# Changing a minibinder against a plasmid stabilization protein

The target is a plasmid stabilization protein from Alphaproteobacteria.

Target sequence: MKTVEIKQRAMDDLREISDYIARDDPSQAESYIAELLKRIAWVGDNPLLYRVRLRWKYDLRIAHHGRYQIVYRADDVSVVILRVAHSSRDLNALLEEIE

Starting binder: MSKKFAEKVIKEFKDAIEEAKKNRKKISRREVFLTILILALALGLPEGFAEKLLSGNKKKPFTFEELEALADIFEEEAKKQ

A model of the two together, with the target as the first chain:
Amino acid sequence: MKTVEIKQRAMDDLREISDYIARDDPSQAESYIAELLKRIAWVGDNPLLYRVRLRWKYDLRIAHHGRYQIVYRADDVSVVILRVAHSSRDLNALLEEIE
Amino acid sequence: MSKKFAEKVIKEFKDAIEEAKKNRKKISRREVFLTILILALALGLPEGFAEKLLSGNKKKPFTFEELEALADIFEEEAKKQ
Repeated sequence: MKTVEIKQRAMDDLREISDYIARDDPSQAESYIAELLKRIAWVGDNPLLYRVRLRWKYDLRIAHHGRYQIVYRADDVSVVILRVAHSSRDLNALLEEIE
Repeated sequence: MSKKFAEKVIKEFKDAIEEAKKNRKKISRREVFLTILILALALGLPEGFAEKLLSGNKKKPFTFEELEALADIFEEEAKKQ
């Protein structure tokens, strides 16, 4: 079982998603964030189920939850969540901000 | 590794509580909810742990006493790692 770390940029992504949804429905914002974090926990338990999507600085993997994608990397001891973004977002632009 | 990340998040949460007290501001329920879920995940706590802590009165903001108690709970959980 691998531990899960969420990088600061991904934590900020989650806050932005929560704030965006809450403009219309604060209750939905809470439930959707809980769903995203449950998906992140599932990724922590099954980190290699998603194939490597982009060989940039790391072997990056992408898990999906609804309209959102969870960009992460995994090593022997941990899963690191790098970004959480709407699937319409340009993946390359998101990755430039990870540095 | 996860312990170190969790300790960082706990410290940031405690700092946010103190800043909110100083500025006489509330910490939104959504921010608390996000923080507690992240901590439960980072510490590998059982499914439902965070939700049980947060299942109380959803209508009212957390008091500073409640927020401090939440921070203490996760600090104790981190020590068990």

All structures and binding outcomes here are computer predictions, not measurements.

## 1. Glu12Gln

Glu12, in the binder's first helix, only grazes target Gln8 and Met11. Does Glu12Gln improve affinity for the target?

Yes, predicted affinity improves. Gln12 forms a hydrogen bond with target Gln8, although binder Phe33 loses touch with target Ala34. An amide can both donate and accept hydrogen bonds, which may make it the better partner for another glutamine. This mutant becomes the parent sequence.

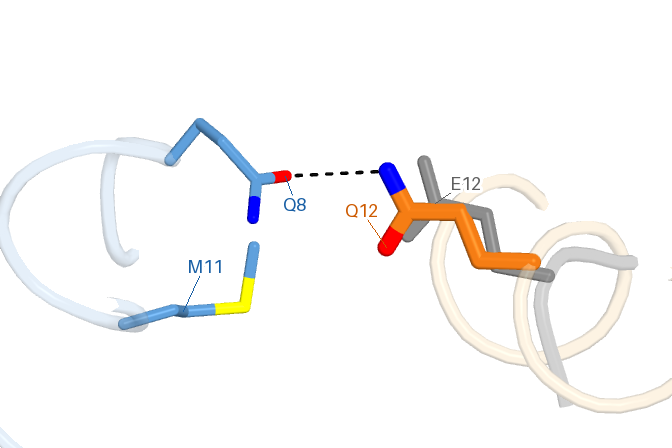
Glu12Gln beside target Gln8 and Met11, with the old side chain gray, the new one orange and the target's residues blue. Dashes in these pictures mark polar contacts in a single prediction; the text goes by what most predictions agree on, which may be fewer bonds.

## 2. Phe33Tyr

Phe33, in the binder's second helix, rests against target Glu30. Following Phe33Tyr, how does the mutant compare with the parent sequence?

It is predicted to bind worse. Tyr33 still lies against Glu30, but binder Arg29 loses its salt bridge to that target residue. The added hydroxyl may disturb the arrangement around the acid. Phe33 stays.

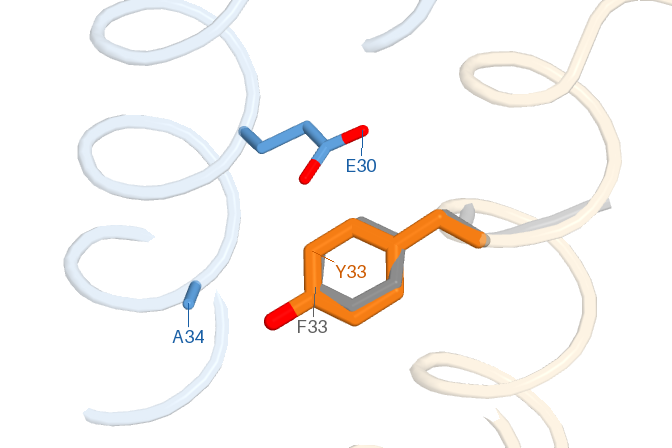
Phe33Tyr with target Glu30 and Ala34.

## 3. Arg29Tyr and Phe33Asn

Both of these second-helix residues meet target Glu30, Arg29 through a salt bridge and Phe33 through packing. Does the Arg29Tyr, Phe33Asn mutant retain less affinity than the parent sequence?

Yes, it is predicted to retain far less. Tyr29 leans on Glu30 but has no charge to pair with it, and the small, polar Asn33 hardly reaches it. Either loss could be responsible, and neither change is kept.

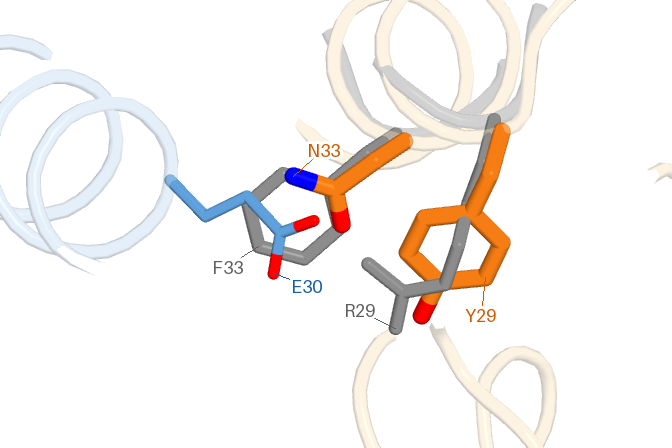
Arg29Tyr and Phe33Asn around target Glu30.

## 4. Leu37Phe and Glu47Leu

Binder Leu37, in the second helix, contacts target Ala34 and Leu37, while Glu47, in a binder loop, forms a salt bridge with target Lys38. Are Leu37Phe and Glu47Leu together beneficial, detrimental or neutral?

They are strongly detrimental in the prediction. Phe37 keeps only the target's Leu37, and Leu47 lies against target Lys38 and Ala41. Elsewhere, binder Glu51 takes over the salt bridge, Phe33 shifts from target Glu30 to Ala34, Ile38 loses target Leu37, and Ser2 loses its hydrogen bond to the target Val4 backbone. A ring too bulky for position 37 could cause such rearrangement, though the loop change may contribute. Both are dropped.

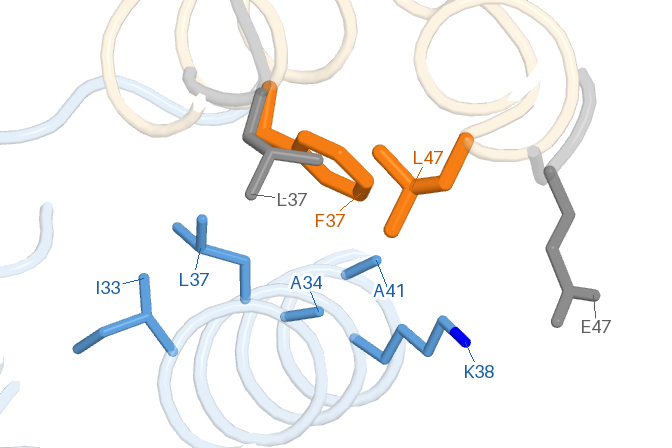
Leu37Phe and Glu47Leu with target Ile33, Ala34, Leu37, Lys38 and Ala41.

## 5. Phe5Tyr and Glu47Phe

Phe5, in the binder's first helix, sits against target Glu5, Ile6 and Met11, and binder Glu47 pairs with target Lys38. Are Phe5Tyr and Glu47Phe likely to harm binding?

Yes, modelled binding is weaker. Tyr5 keeps Glu5 and Ile6 and hydrogen-bonds to the Ile6 backbone, but loses Met11. Phe47 trades the salt bridge for packing against target Leu37 and Lys38. A hydroxyl may fit poorly in the largely nonpolar site around position 5, but the two effects cannot be separated. The parent sequence stands.

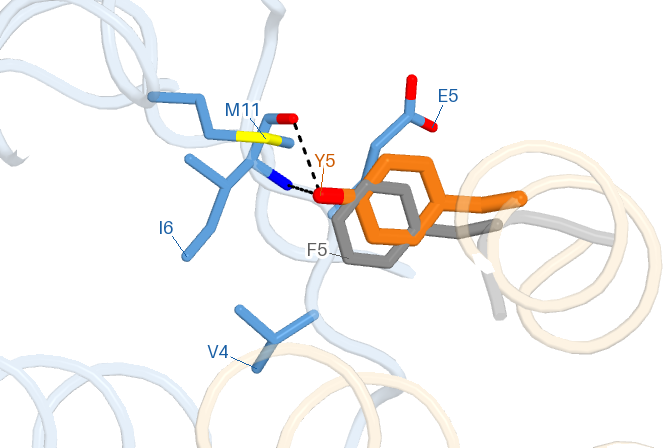
Phe5Tyr with target Val4, Glu5, Ile6 and Met11.

## 6. Phe33Leu and Glu51Leu

Binder Phe33 lies against target Glu30, and Glu51, in the third helix, just brushes target Ala34. Do Phe33Leu and Glu51Leu do anything to binding?

Yes, they are predicted to weaken it. Leu33 still meets Glu30, while Leu51 has no lasting contact with the target. Leucine may replace the broad, flat ring poorly, although losing the charge at position 51 could also matter. Neither change is carried forward.

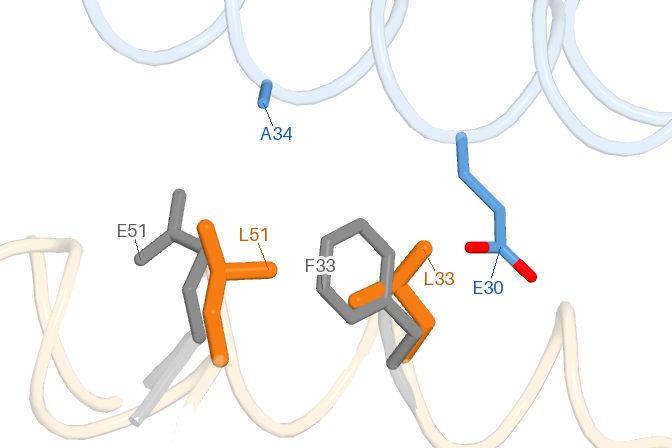
Phe33Leu and Glu51Leu with target Glu30 and Ala34.

## 7. Glu47Gln

Glu47Gln removes the charge from the binder loop residue that pairs with target Lys38, while keeping its size. Does this improve affinity?

No, computed affinity drops. Gln47 still touches Lys38, but the salt bridge is gone, and a new contact between binder Ser2 and target Thr3 does not make up the difference. A negative charge here probably helps near this lysine. The parent sequence keeps Glu47.

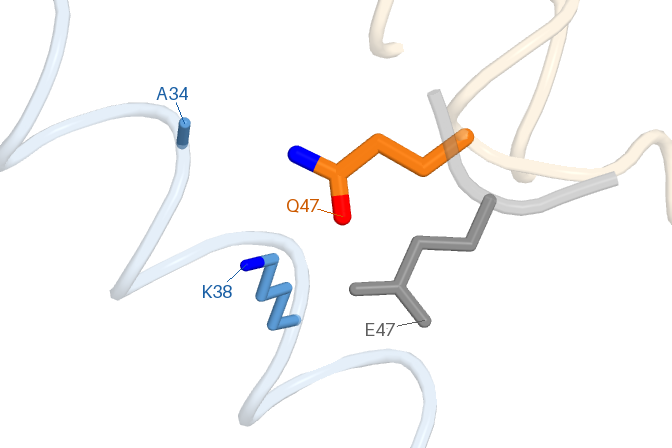
Glu47Gln with target Ala34 and Lys38.

## 8. Met1Gln and Glu47Asp

The binder's N-terminal Met1 lightly touches target Met1 and Thr3, and binder Glu47 bridges to target Lys38. After Met1Gln and Glu47Asp, how does binding compare with that of the parent sequence?

It is predicted to be better. Gln1 skims target Thr3, Val77 and Ser78, while the shorter Asp47 keeps the charge but makes no stable target contact. Binder Ser2 gains packing on target Thr3 and loses its hydrogen bond to Val4, and binder Phe33 regains target Ala34. These contacts do not clearly explain the gain, but the salt bridge at position 47 is evidently dispensable here. Both changes enter the parent sequence.

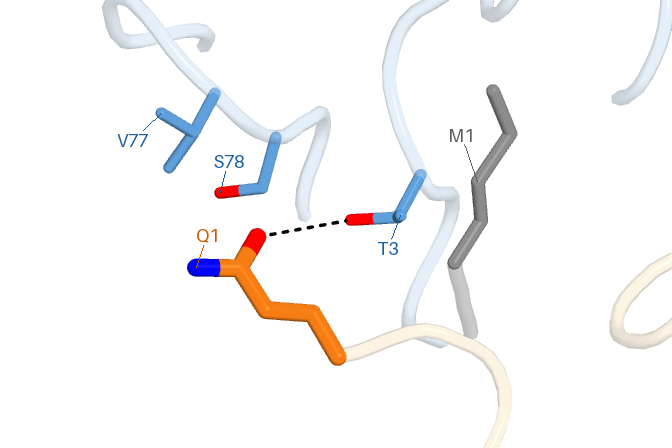
Met1Gln with target Thr3, Val77 and Ser78, the old binder laid onto the new pose.

## 9. Arg30Thr

Arg30, in the binder's second helix, hydrogen-bonds to target Ser18, forms a salt bridge with Asp19 and rests on Ala22. Does the Arg30Thr mutant hold less affinity than the parent sequence?

Yes, far less is predicted. Thr30 gives up all three partners and touches only target Pro26. Threonine is probably too short to reach the polar Ser18 and Asp19 patch. Arg30 is retained.

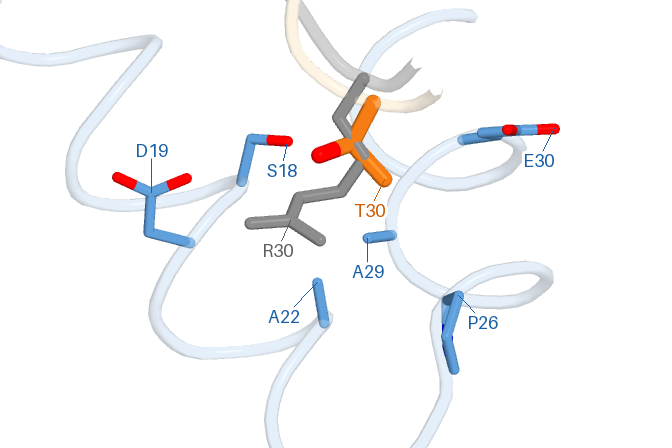
Arg30Thr with target Ser18, Asp19, Ala22, Pro26, Ala29 and Glu30.

## 10. Phe5Ile

Binder Phe5 covers target Glu5, Ile6 and Met11. Is Phe5Ile beneficial, detrimental or neutral?

It is predicted to be severely detrimental. The mutant cannot be placed reliably on the target, so no new contacts can be assigned. Hydrophobicity alone seems insufficient: isoleucine is shorter and branches close to the backbone, and may fail to fill the site. The change is discarded.

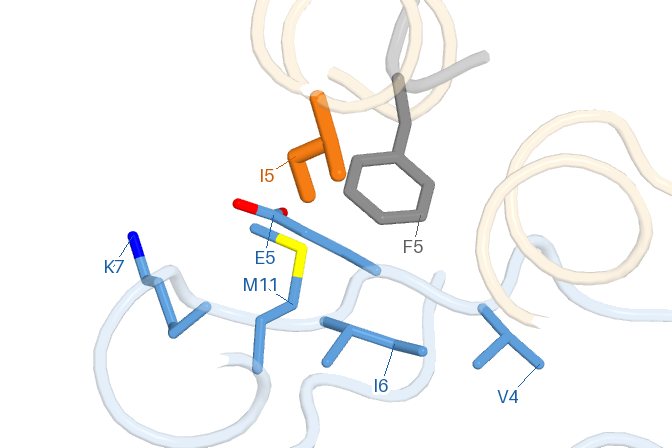
Phe5Ile with target Val4, Glu5, Ile6, Lys7 and Met11.

## 11. Arg30His and Gly44Arg

Binder Arg30 engages target Ser18, Asp19 and Ala22, whereas Gly44, in the loop after the second helix, has no regular target partner. Are Arg30His and Gly44Arg likely to harm binding?

No, the prediction is that they help. His30 packs against Ser18 and Ala22 and hydrogen-bonds to Asp19, so all three partners remain without the salt bridge. Arg44 reaches the target's N-terminus, lying against Met1 and hydrogen-bonding to the Lys2 backbone. Binder Leu34 also picks up target Ile33. The gain could come from the ring's fit, the added loop contacts or both. This mutant is the new parent sequence.

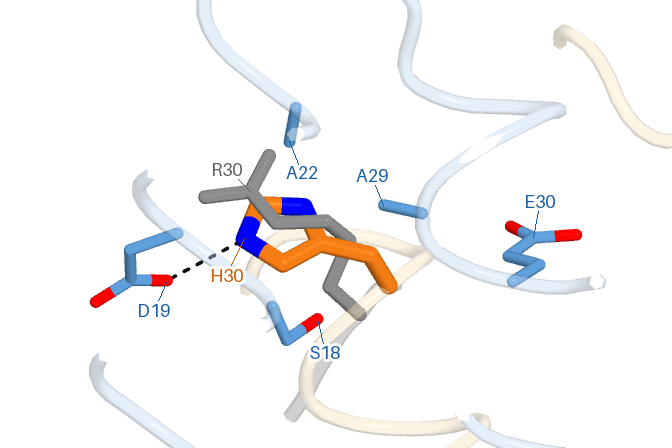
Arg30His with target Ser18, Asp19, Ala22, Ala29 and Glu30.

## 12. Phe5Met and Glu68Asp

Binder Phe5 contacts target Glu5, Ile6 and Met11, while Glu68, in the fourth helix, has no consistent target contact. Do Phe5Met and Glu68Asp affect binding at all?

Not really, as predicted binding is about the same. Met5 holds Glu5 and Ile6 but not Met11, and Asp68 remains unengaged. Binder Ser2, Phe33 and Ile38 also lose contacts with target Thr3, Ala34 and Ile6, respectively, at little apparent cost. Unbranched, flexible methionine may adapt to the site where isoleucine cannot. The parent sequence is unchanged.

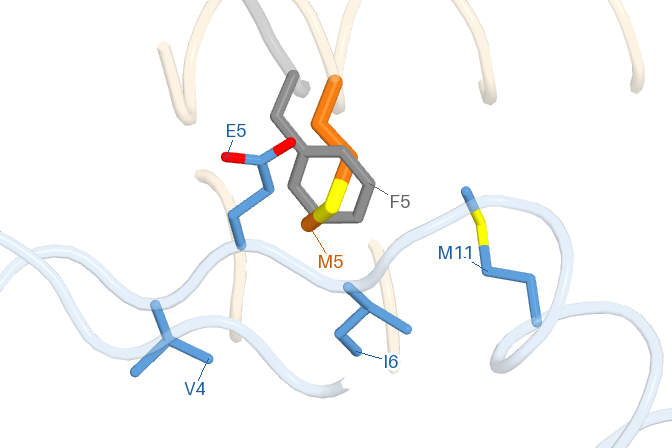
Phe5Met with target Val4, Glu5, Ile6 and Met11.

## 13. Gln1Ser and His30Lys

Binder Gln1 grazes target Thr3, Val77 and Ser78, and His30 meets target Ser18, Asp19 and Ala22. Do Gln1Ser and His30Lys improve affinity?

No, predicted affinity falls sharply. Ser1 has no lasting target contact. Lys30 forms a salt bridge with Asp19 and keeps Ala22, but loses Ser18, while binder Phe33 and Leu34 lose target Ala34 and Ile33, respectively. The flat end groups of arginine and histidine may cover this patch better than lysine's amine, though Ser1 could share the blame. Both changes are set aside.

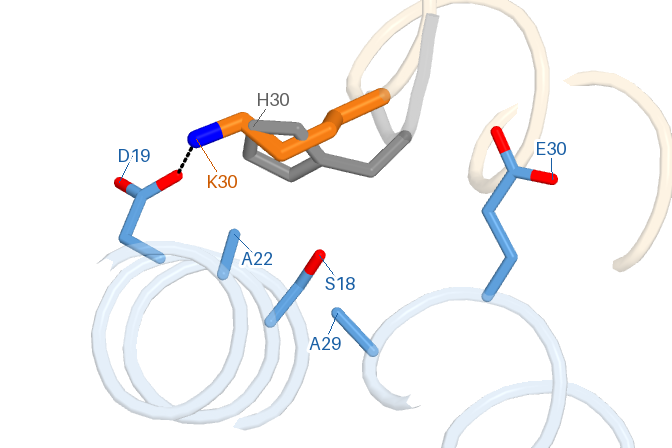
His30Lys with target Ser18, Asp19, Ala22, Ala29 and Glu30.

## 14. Ser2Asn and Phe5Met

In the binder's first helix, Ser2 touches target Thr3, and Phe5 touches target Glu5, Ile6 and Met11. With Ser2Asn and Phe5Met, how does the mutant compare with the parent sequence?

It is predicted to bind comparably. Asn2 contacts Thr3 and Glu5 and hydrogen-bonds to the target Val4 backbone. Met5 again misses Met11, binder Ile38 loses target Ile6, and binder Leu41 loses target Ile40. Polar gains and packing losses may cancel, or both may matter little. Neither change is adopted.

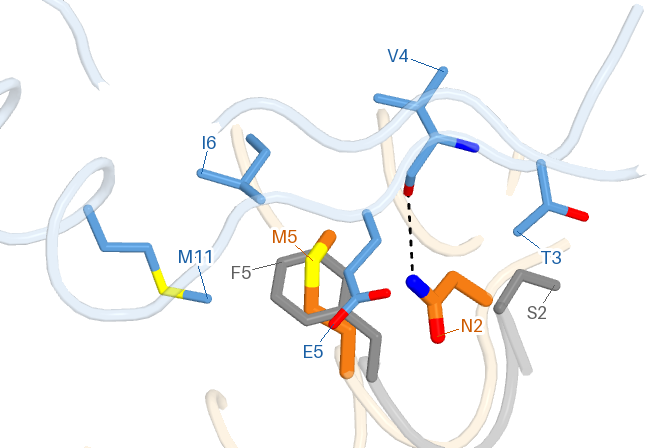
Phe5Met and Ser2Asn with target Thr3, Val4, Glu5, Ile6 and Met11.

## 15. Phe33Met

Binder Phe33 now spans target Glu30 and Ala34. Does the Phe33Met mutant retain less affinity than the parent sequence?

Yes, much less according to the prediction. Met33 keeps Glu30 but exchanges Ala34 for target Ile33, which binder Leu34 no longer touches. Binder Lys58 replaces Arg29 as the salt-bridge partner of Glu30. Alongside the tyrosine, asparagine and leucine mutants, this suggests that a rigid, wholly nonpolar ring best organizes this region. Phe33 remains.

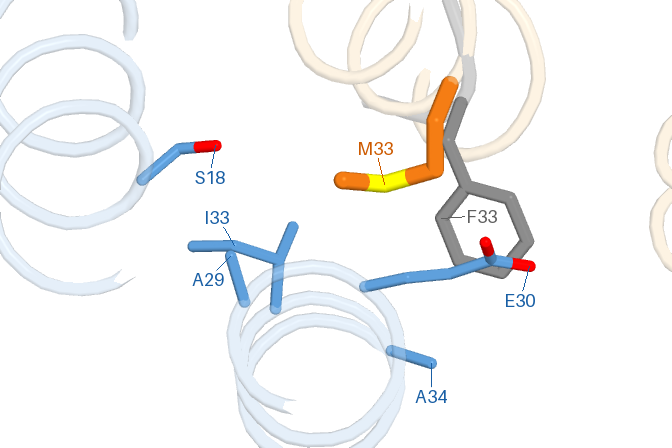
Phe33Met with target Ser18, Ala29, Glu30, Ile33 and Ala34.

## 16. Leu37Ile and Arg44Lys

Binder Leu37 nestles against target Ile33, Ala34 and Leu37, and binder Arg44 contacts target Met1 and the Lys2 backbone. Are Leu37Ile and Arg44Lys beneficial, detrimental or neutral?

They are roughly neutral in the prediction. Ile37 keeps Ala34 and Leu37 but loses Ile33, and Lys44 moves to target Thr3. Binder Leu41 takes over from Ile38 in touching target Leu37. Preserving size at position 37 and charge at position 44 probably allows these small adjustments. The parent sequence is kept.

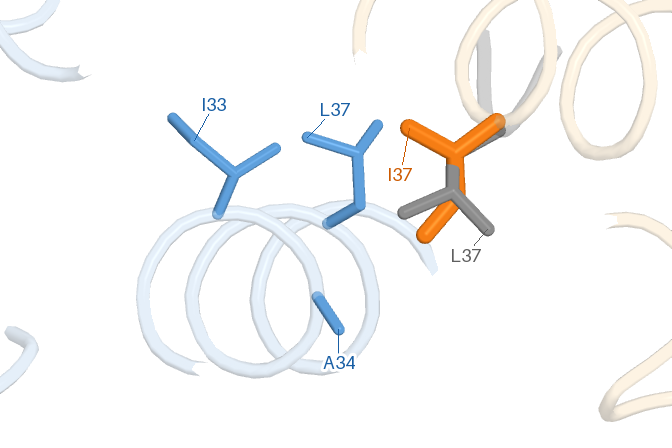
Leu37Ile with target Ile33, Ala34 and Leu37.

## What the predictions favor

The best design is mutant 11, which carries Met1Gln, Glu12Gln, Arg30His, Gly44Arg and Glu47Asp. It is predicted to bind far better than the starting binder, with a confidently modelled interface.

Final sequence: QSKKFAEKVIKQFKDAIEEAKKNRKKISRHEVFLTILILALALRLPDGFAEKLLSGNKKKPFTFEELEALADIFEEEAKKQ

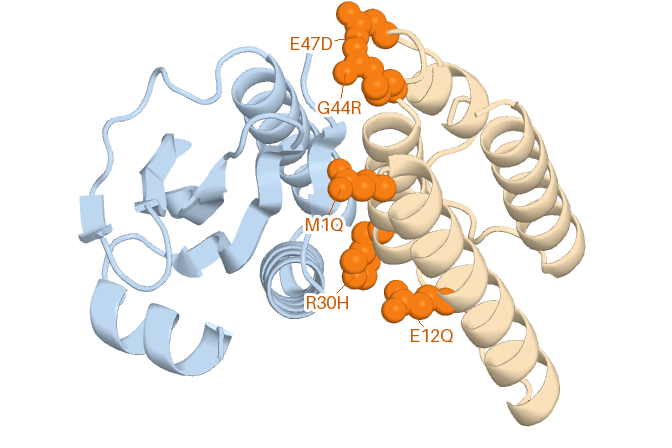
The whole final complex, with the target pale blue, the binder pale orange and side chains that differ from the start as orange spheres.

The predictions favor a nonpolar core in which binder Leu34, Leu37, Ile38 and Leu41 cover target Val4, Ile6, Met11, Leu14, Ile33, Ala34, Leu37, Ile40 and Ala41. Of these binder positions only 37 is varied, always alongside another change, and it appears to suit leucine or isoleucine. Position 5, against target Glu5 and Ile6, favors phenylalanine and appears to tolerate methionine. Position 33, against target Glu30 and Ala34, favors phenylalanine over every replacement tried.

Around that core, the favored binder has glutamine at 12 for target Gln8, arginine at 29 for target Glu30, and histidine or arginine at 30 for target Ser18, Asp19 and Ala22. Binder Glu31, never varied, pairs with target Arg15. Arginine or lysine at 44 reaches the target's N-terminus, and position 47 seems to prefer an acid even without a salt bridge.

The clearest things to avoid are isoleucine at 5, threonine at 30, tyrosine or methionine at 33, and glutamine at 47, each predicted to weaken binding on its own. Tyrosine at 5, lysine at 30 and phenylalanine at 37 are also suspect, though each appears only with a second change.